User: The target is acetyl-CoA carboxylase from Bacillota.

Target sequence: MNKDLEIIEGRIELLFKRVPGTQYRINVVNDRFDHTYNFFFQSQPQHQRIKSVPLHTYQEYDLSKLERLIEKLKTYTALNIEYTGFAGQKWPNSGKSIQNKVRNDEN

Starting antibody Fv, numbered sequentially along each chain: VH: EVQLVQSGAEVKKPGESLKISCKGSGYTDTRLILGWVRQMPGKGLEWMGLIVFSISIAEYSPSFQGQVTISADKSITTAYLQWSSLKASDTAMYYCARYGRIKTPQADSWGQGTLVTVSS VL: DIVMTQTPLSSPVTLGQPASISCRSSQSLVFRDGKNYLSWLQQRPGQPPRLLIYEASKRFSGVPDRFSGSGAGTDFTLKISRVEAEDVGVYYCMQDMQSPYTFGGGTKVEIK

The two are predicted to dock like this:
Amino acid sequence: MNKDLEIIEGRIELLFKRVPGTQYRINVVNDRFDHTYNFFFQSQPQHQRIKSVPLHTYQEYDLSKLERLIEKLKTYTALNIEYTGFAGQKWPNSGKSIQNKVRNDEN
Amino acid sequence: EVQLVQSGAEVKKPGESLKISCKGSGYTDTRLILGWVRQMPGKGLEWMGLIVFSISIAEYSPSFQGQVTISADKSITTAYLQWSSLKASDTAMYYCARYGRIKTPQADSWGQGTLVTVSS
Amino acid sequence: DIVMTQTPLSSPVTLGQPASISCRSSQSLVFRDGKNYLSWLQQRPGQPPRLLIYEASKRFSGVPDRFSGSGAGTDFTLKISRVEAEDVGVYYCMQDMQSPYTFGGGTKVEIK
């Protein structure tokens, strides 16, 4: 059992309220300073600023382990997963480029 | 083969405490979410709240916030519903149900119910 | 809270004839994924509820095809095409879009 996945999924269950007109997504941030992968639950009601709530800090700073965690998370949820701080990186197992969201100062 | 097995019927007096249980038999996944539903005699169904086992956090219907405590023991796959001081109006059938993950359906498995009778 | 209003309160039906149950929500149950977060439950006499229909129209595993759900947004219908004796009980709609999850008041189906 992956306790990290368990925490991420449990917090999503409490936060995802399906409010009409609200966009929902997961954001995974590569924290190069702390050497962690930080997971956020993001909600954006129509005409409002994005709200970002921490889900979990994944302490295993290993892209291959992150890839496996994300693969399992995708079997659980259909929410879009966005990545910040992964520019130029590829997933080690699949070889696919990581879709890195261009950071803007409002994110 | 997943089953929800609830503790047996209870006969109590006003002011007494009570803790009833719902065990997920055959579950191996710690991502279980169990909800509690009240059915007063001759009445319909009322969602009381749920517990997310993985993080041990309960969510309550506003109507039941502060009236009961929902908790879980993850090691034995068991959820609890507790009253610190029962009232006659707590007389009802209490069901547990599996609340689903983000990918429906909800309430796809139900316990057999626990009848709680509170009378002076 | 999303209020669920169910009609009729009682539906006496001759065996083999259809039954139709309506449910209305106080706000839309469609989310932008296109799904309607409306379920139908059956509670036979002396038994716990069981899931019949989810996402307004999808039959749950093991549910006979004489049960069908339809509708969208705020108006939903459960139909039983040919009522059988085992269909006696109380039927509830339930929204599972937002907590607190809420139920209709129930419709009793009985054989006349």

Reply: All structures and binding outcomes here are computer predictions, not measurements.

User: What does heavy-chain R101->D do?

Reply: The variant is predicted to bind far more weakly. In CDR-H3, arginine rests against target Y76, whereas aspartate leaves no reliable picture of the complex. A negative charge near target E13 may be the problem.

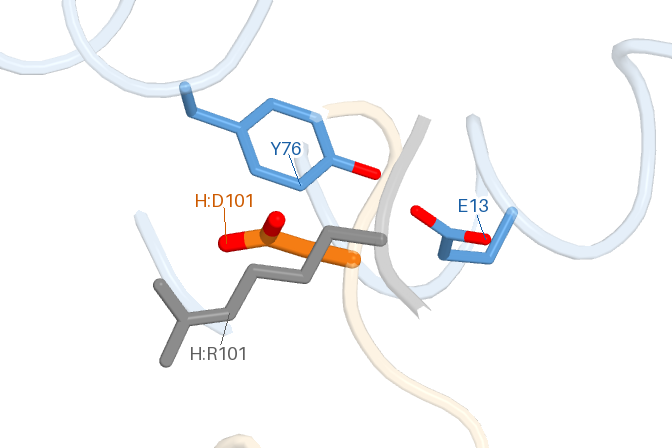
Heavy-chain R101->D near target E13 and Y76, with the old side chain gray, the new one orange and target residues blue. Here and below, any dashes link polar atoms that lie close in one sampled model; some don't hold up in repeat predictions, and the text doesn't count them.

User: How about light-chain Y37->E?

Reply: It brings a large predicted loss. This CDR-L1 tyrosine lies against target R18 and hydrogen-bonds to it. Glutamate could in principle pair with arginine, but the variant cannot be placed with confidence, suggesting that charge is no replacement for the ring.

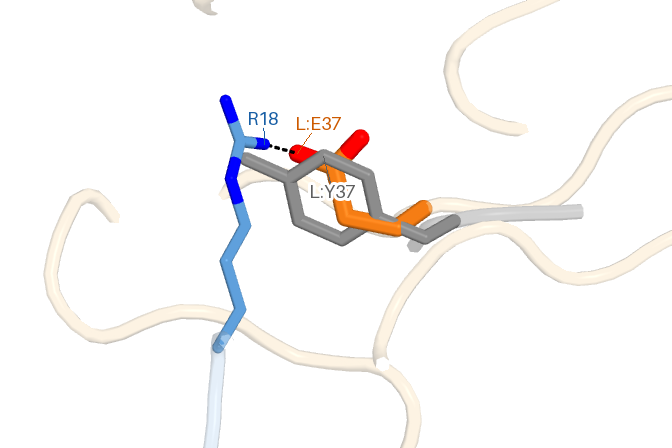
Light-chain Y37->E beside target R18.

User: What happens with heavy-chain I55->N?

Reply: Predicted binding is much weaker. The CDR-H2 isoleucine covers target I7, G10, R11 and L14 along a helix. Asparagine yields no dependable binding geometry, probably because its polar amide suits this largely nonpolar patch poorly.

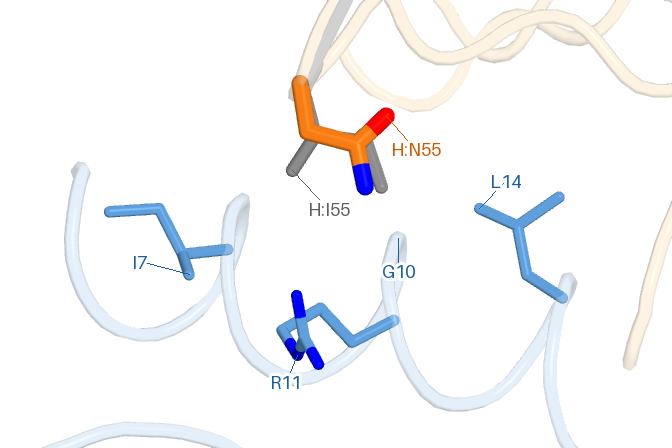
Heavy-chain I55->N, laid onto the earlier design's pose, with target I7, G10, R11 and L14.

User: And heavy-chain V52->D, in the same loop?

Reply: This is expected to reduce affinity sharply. Valine sits against target G10 and L14, while aspartate leaves the arrangement of the complex uncertain. Burying a carboxylate there would likely strip away its water without supplying a partner.

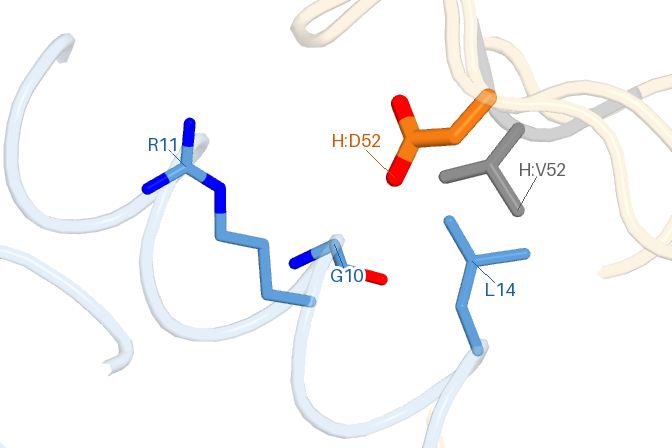
Heavy-chain V52->D with target G10, R11 and L14.

User: How does heavy-chain R31->Y fare?

Reply: Predicted binding is about the same. Tyrosine in CDR-H1 still leans on target E9 but cannot keep arginine's salt bridge to it. Elsewhere, the heavy-chain R101 backbone gains a hydrogen bond to target E13, which may compensate. The substitution is not kept.

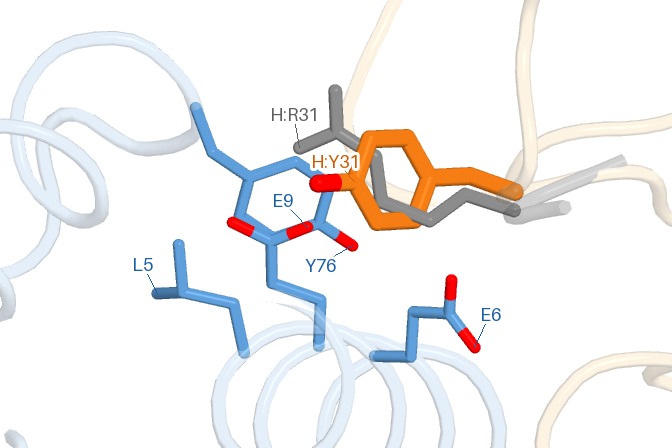
Heavy-chain R31->Y among target L5, E6, E9 and Y76.

User: What about heavy-chain E59->I?

Reply: It underperforms in silico. This CDR-H2 position trades a salt bridge with target K17 for contact with target L14, which heavy-chain V52 stops touching. Heavy-chain I102 also loses target T77 and L79. The new nonpolar contact apparently does not repay those losses.

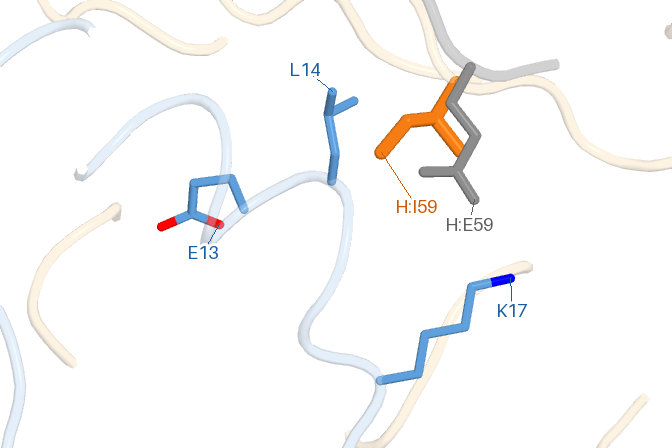
Heavy-chain E59->I with target E13, L14 and K17.

User: What is the result of heavy-chain K103->W?

Reply: Expected affinity hardly moves, so lysine stays. Tryptophan keeps contact with target Y76 and T77 and reaches L79, but drops the hydrogen bond to the target T75 backbone. Neighboring heavy-chain I102 loses target Y76, T77 and L79, so the packing seems merely redistributed.

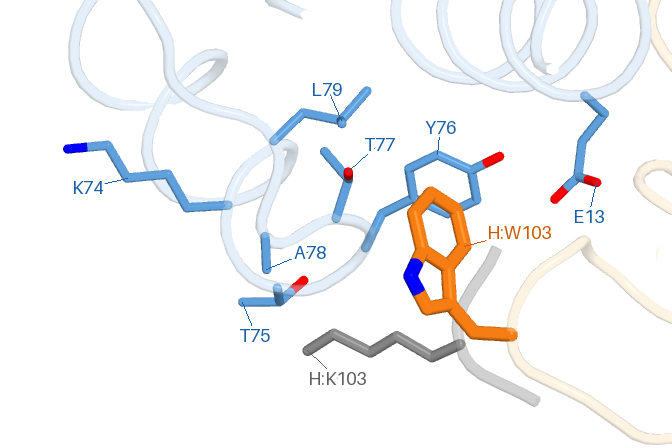
Heavy-chain K103->W near target T75, Y76, T77 and L79.

User: And light-chain M97->W?

Reply: The variant is predicted to bind more weakly. Methionine in CDR-L3 touches target R18 and P20, whereas tryptophan adds hydrogen bonds to R18 but leaves P20. Meanwhile, the heavy-chain I102 backbone loses its bonds to target E13 and R18, and light-chain Y37 loses its bond to target R18. The bulky ring may disturb this network.

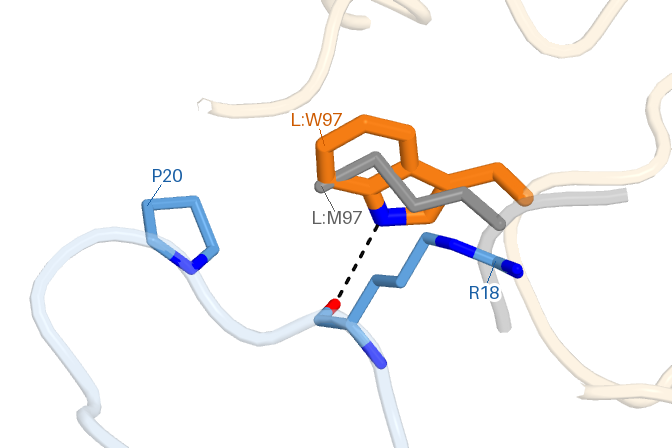
Light-chain M97->W beside target R18 and P20.

User: What does light-chain Y37->P do?

Reply: It gives a predicted loss. Proline has no lasting contact to replace tyrosine's hold on target R18, and heavy-chain I102 loses its backbone bond to that arginine, along with packing against target T77 and L79. The tyrosine may help position its surroundings.

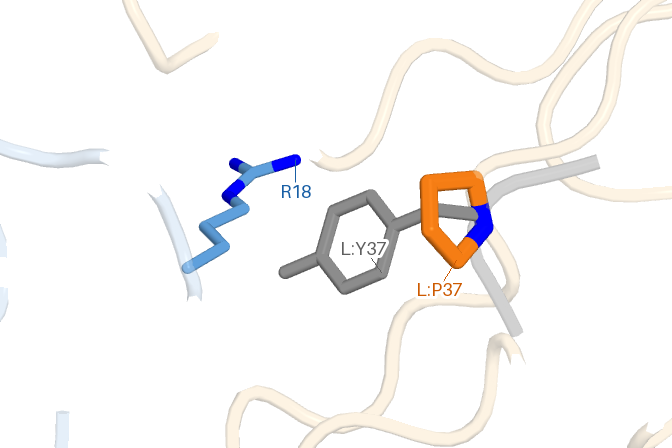
Light-chain Y37->P with target R18.

User: How does heavy-chain R101->N compare?

Reply: It performs about equally in silico and is not carried forward. Asparagine retains contact with target Y76 and adds E13, while the heavy-chain I102 backbone loses its bond to target R18. Positive charge seems dispensable in this design, so the similarly sized aspartate probably suffers from its negative charge.

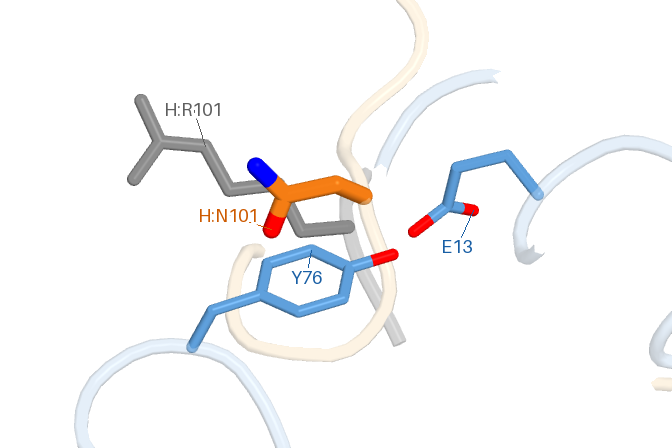
Heavy-chain R101->N near target E13 and Y76.

User: What about light-chain Y37->D?

Reply: Predicted binding is far weaker. Where tyrosine engages target R18, aspartate gives no trustworthy complex to inspect. Together with glutamate and proline, it suggests that this arginine prefers a broad aromatic surface here.

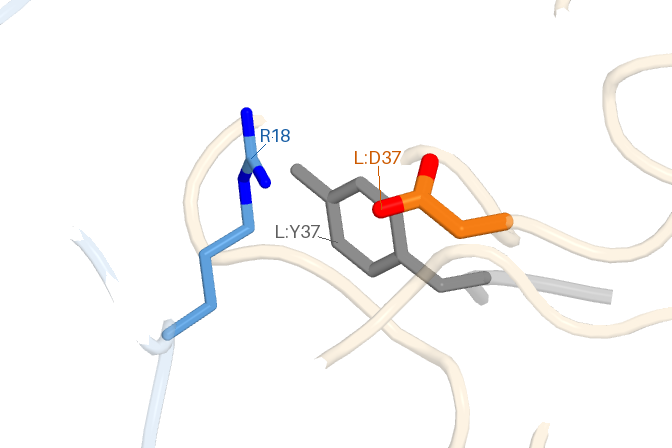
Light-chain Y37->D next to target R18.

User: What happens with heavy-chain S54->L?

Reply: It is expected to reduce affinity greatly. The CDR-H2 serine nestles against target E6 and hydrogen-bonds to its backbone. No convincing placement emerges with leucine, whose side chain cannot make that bond and may be too large so near the helix.

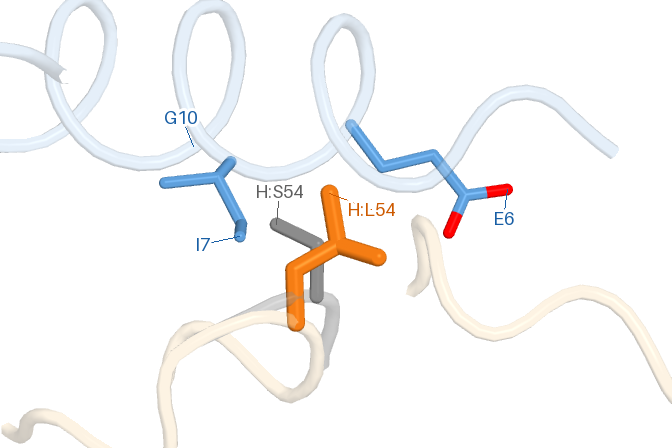
Heavy-chain S54->L with target E6, I7 and G10.

User: And light-chain R32->D?

Reply: This variant is predicted to bind more tightly and replaces the start as the best design so far. Arginine in CDR-L1 contacts target Q23, while aspartate only grazes target P20, G21 and T22. The benefit may be indirect: the light-chain D96 backbone now hydrogen-bonds to target R18, light-chain Q98 bonds to that residue's backbone, and heavy-chain R101 settles against target E13.

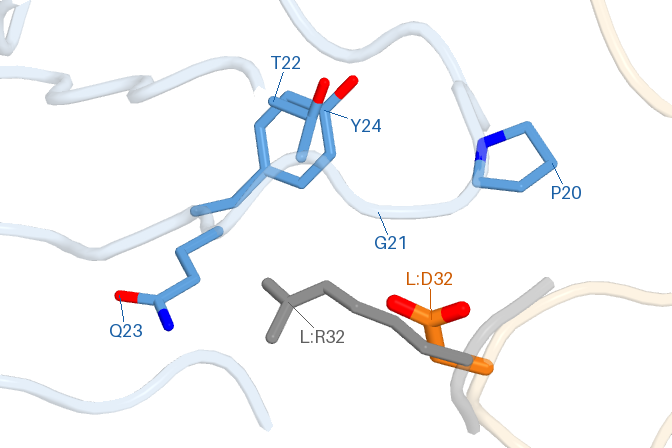
Light-chain R32->D with target P20, G21, T22, Q23 and Y24.

User: What does heavy-chain I102->M do on that background?

Reply: It brings a predicted gain and joins light-chain D32 in the best design so far. Both side chains touch target I12, F16, Y76 and T77. Methionine also reaches target L79, although the position gives up packing with target E13 and backbone bonds to target E13 and R18. Heavy-chain R31 gains hydrogen bonds to target T75 and the K72 backbone, plus contact with Y76, while heavy-chain T30 loses its bond to target E6. A flexible, unbranched chain may fit this hydrophobic pocket better.

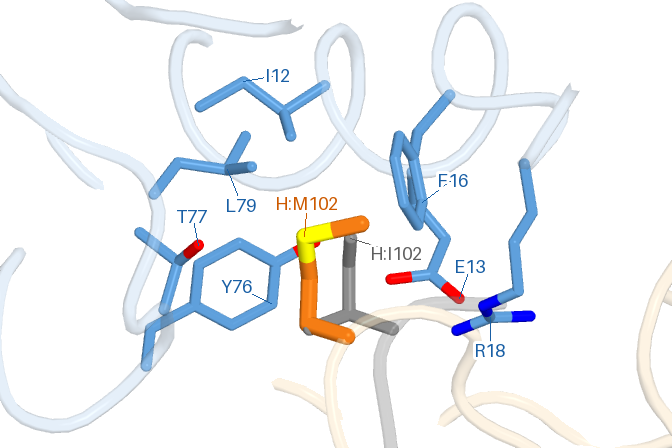
Heavy-chain I102->M among target I12, F16, Y76, T77 and L79.

User: How does heavy-chain G100->H fare?

Reply: In silico, it underperforms the best design so far. Glycine and histidine both just brush target E13, so direct contact does not explain the result. CDR-H3 may shift: the heavy-chain M102 backbone gains bonds to target E13 and R18, but heavy-chain R101 loses its backbone bond to target E13, and heavy-chain R31 its bonds to target K72 and T75.

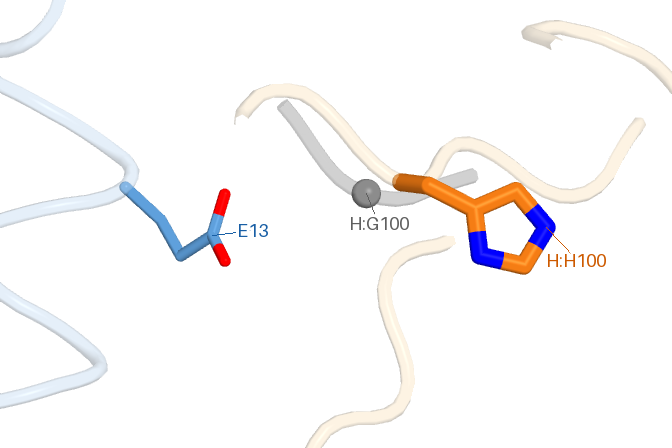
Heavy-chain G100->H beside target E13.

User: What about heavy-chain I33->G?

Reply: Predicted binding is weaker. The CDR-H1 isoleucine presses against target E13, and glycine has no side chain to do so. Heavy-chain R31 also loses its bond to target K72, and heavy-chain K103 lets go of target T75 and Y76, suggesting that isoleucine braces the nearby loops.

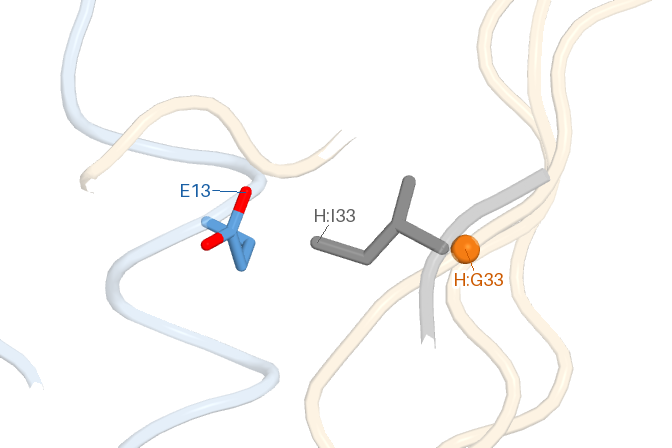
Heavy-chain I33->G near target E13.

User: What is the effect of light-chain D32->G?

Reply: Predicted affinity is essentially unchanged, and aspartate stays. In the best design so far, it touches target P20 and hydrogen-bonds to the G21 backbone. Glycine does neither, and light-chain F31 loses target V19 and P20, though heavy-chain T30 regains its bond to target E6. The earlier gain at this position may therefore owe more to removing arginine than to adding aspartate.

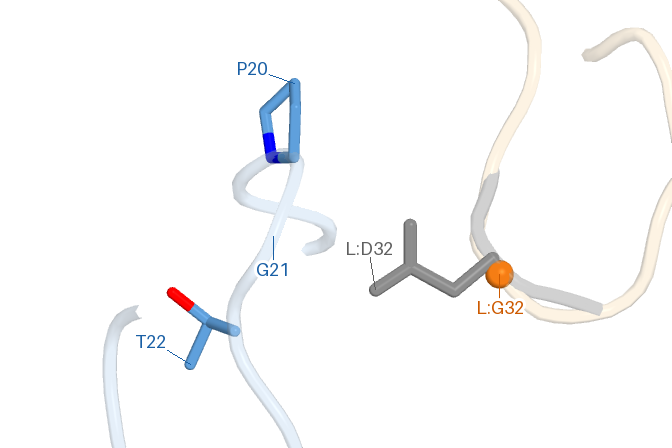
Light-chain D32->G with target P20, G21 and T22.

User: And heavy-chain R101->F?

Reply: This is expected to reduce affinity. In the current design, arginine lies against target E13 and F16 and donates a hydrogen bond to the E13 backbone. Phenylalanine keeps the position's own backbone bonds and E13 packing, but loses that side-chain bond and target F16. Heavy-chain R31 also releases target K72, T75 and Y76. A hydrogen-bond donor seems preferable here, which also fits the asparagine and aspartate results.

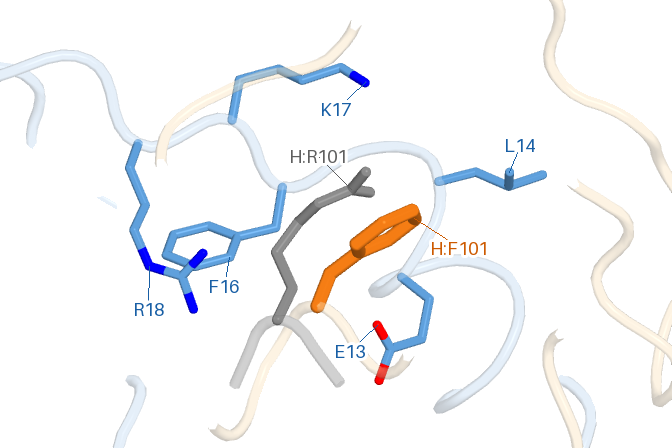
Heavy-chain R101->F among target E13, L14, F16, K17 and R18.

User: Which design is best overall?

Reply: The variant carrying light-chain R32->D and heavy-chain I102->M, which is predicted to bind far more tightly than the start and has a confidently modelled interface.

Its sequence: VH: EVQLVQSGAEVKKPGESLKISCKGSGYTDTRLILGWVRQMPGKGLEWMGLIVFSISIAEYSPSFQGQVTISADKSITTAYLQWSSLKASDTAMYYCARYGRMKTPQADSWGQGTLVTVSS VL: DIVMTQTPLSSPVTLGQPASISCRSSQSLVFDDGKNYLSWLQQRPGQPPRLLIYEASKRFSGVPDRFSGSGAGTDFTLKISRVEAEDVGVYYCMQDMQSPYTFGGGTKVEIK

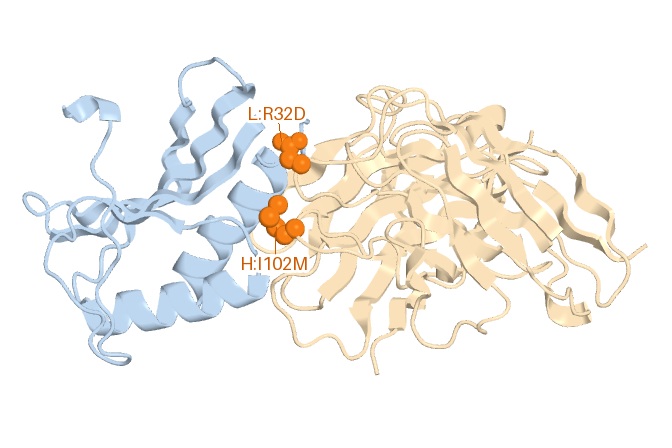
The whole final complex, with the target pale blue, the binder pale orange, and light-chain D32 and heavy-chain M102 as orange spheres.

User: What does this target want from a binder?

Reply: The predictions favor nonpolar side chains at heavy-chain 52 and 55, over target G10 and L14, with a small hydrogen-bonding serine at heavy-chain 54. They also favor heavy-chain I33 against target E13 and heavy-chain E59 paired with target K17. In CDR-H3, they prefer glycine at 100, a donor such as arginine or asparagine at 101, and methionine at 102 for the pocket around target F16 and Y76. Target R18 is best served by light-chain Y37 and M97, with something small, aspartate or glycine, at light-chain 32. Heavy-chain 31 and 103 look more tolerant, each accepting an aromatic residue in the starting design.

The largest predicted losses come from acids at heavy-chain 52, heavy-chain 101 or light-chain 37, asparagine at heavy-chain 55, and leucine at heavy-chain 54. The predictions also argue against adding rings at heavy-chain 100, heavy-chain 101 or light-chain 97, and against giving up the side-chain contacts of heavy-chain I33, heavy-chain E59 or light-chain Y37.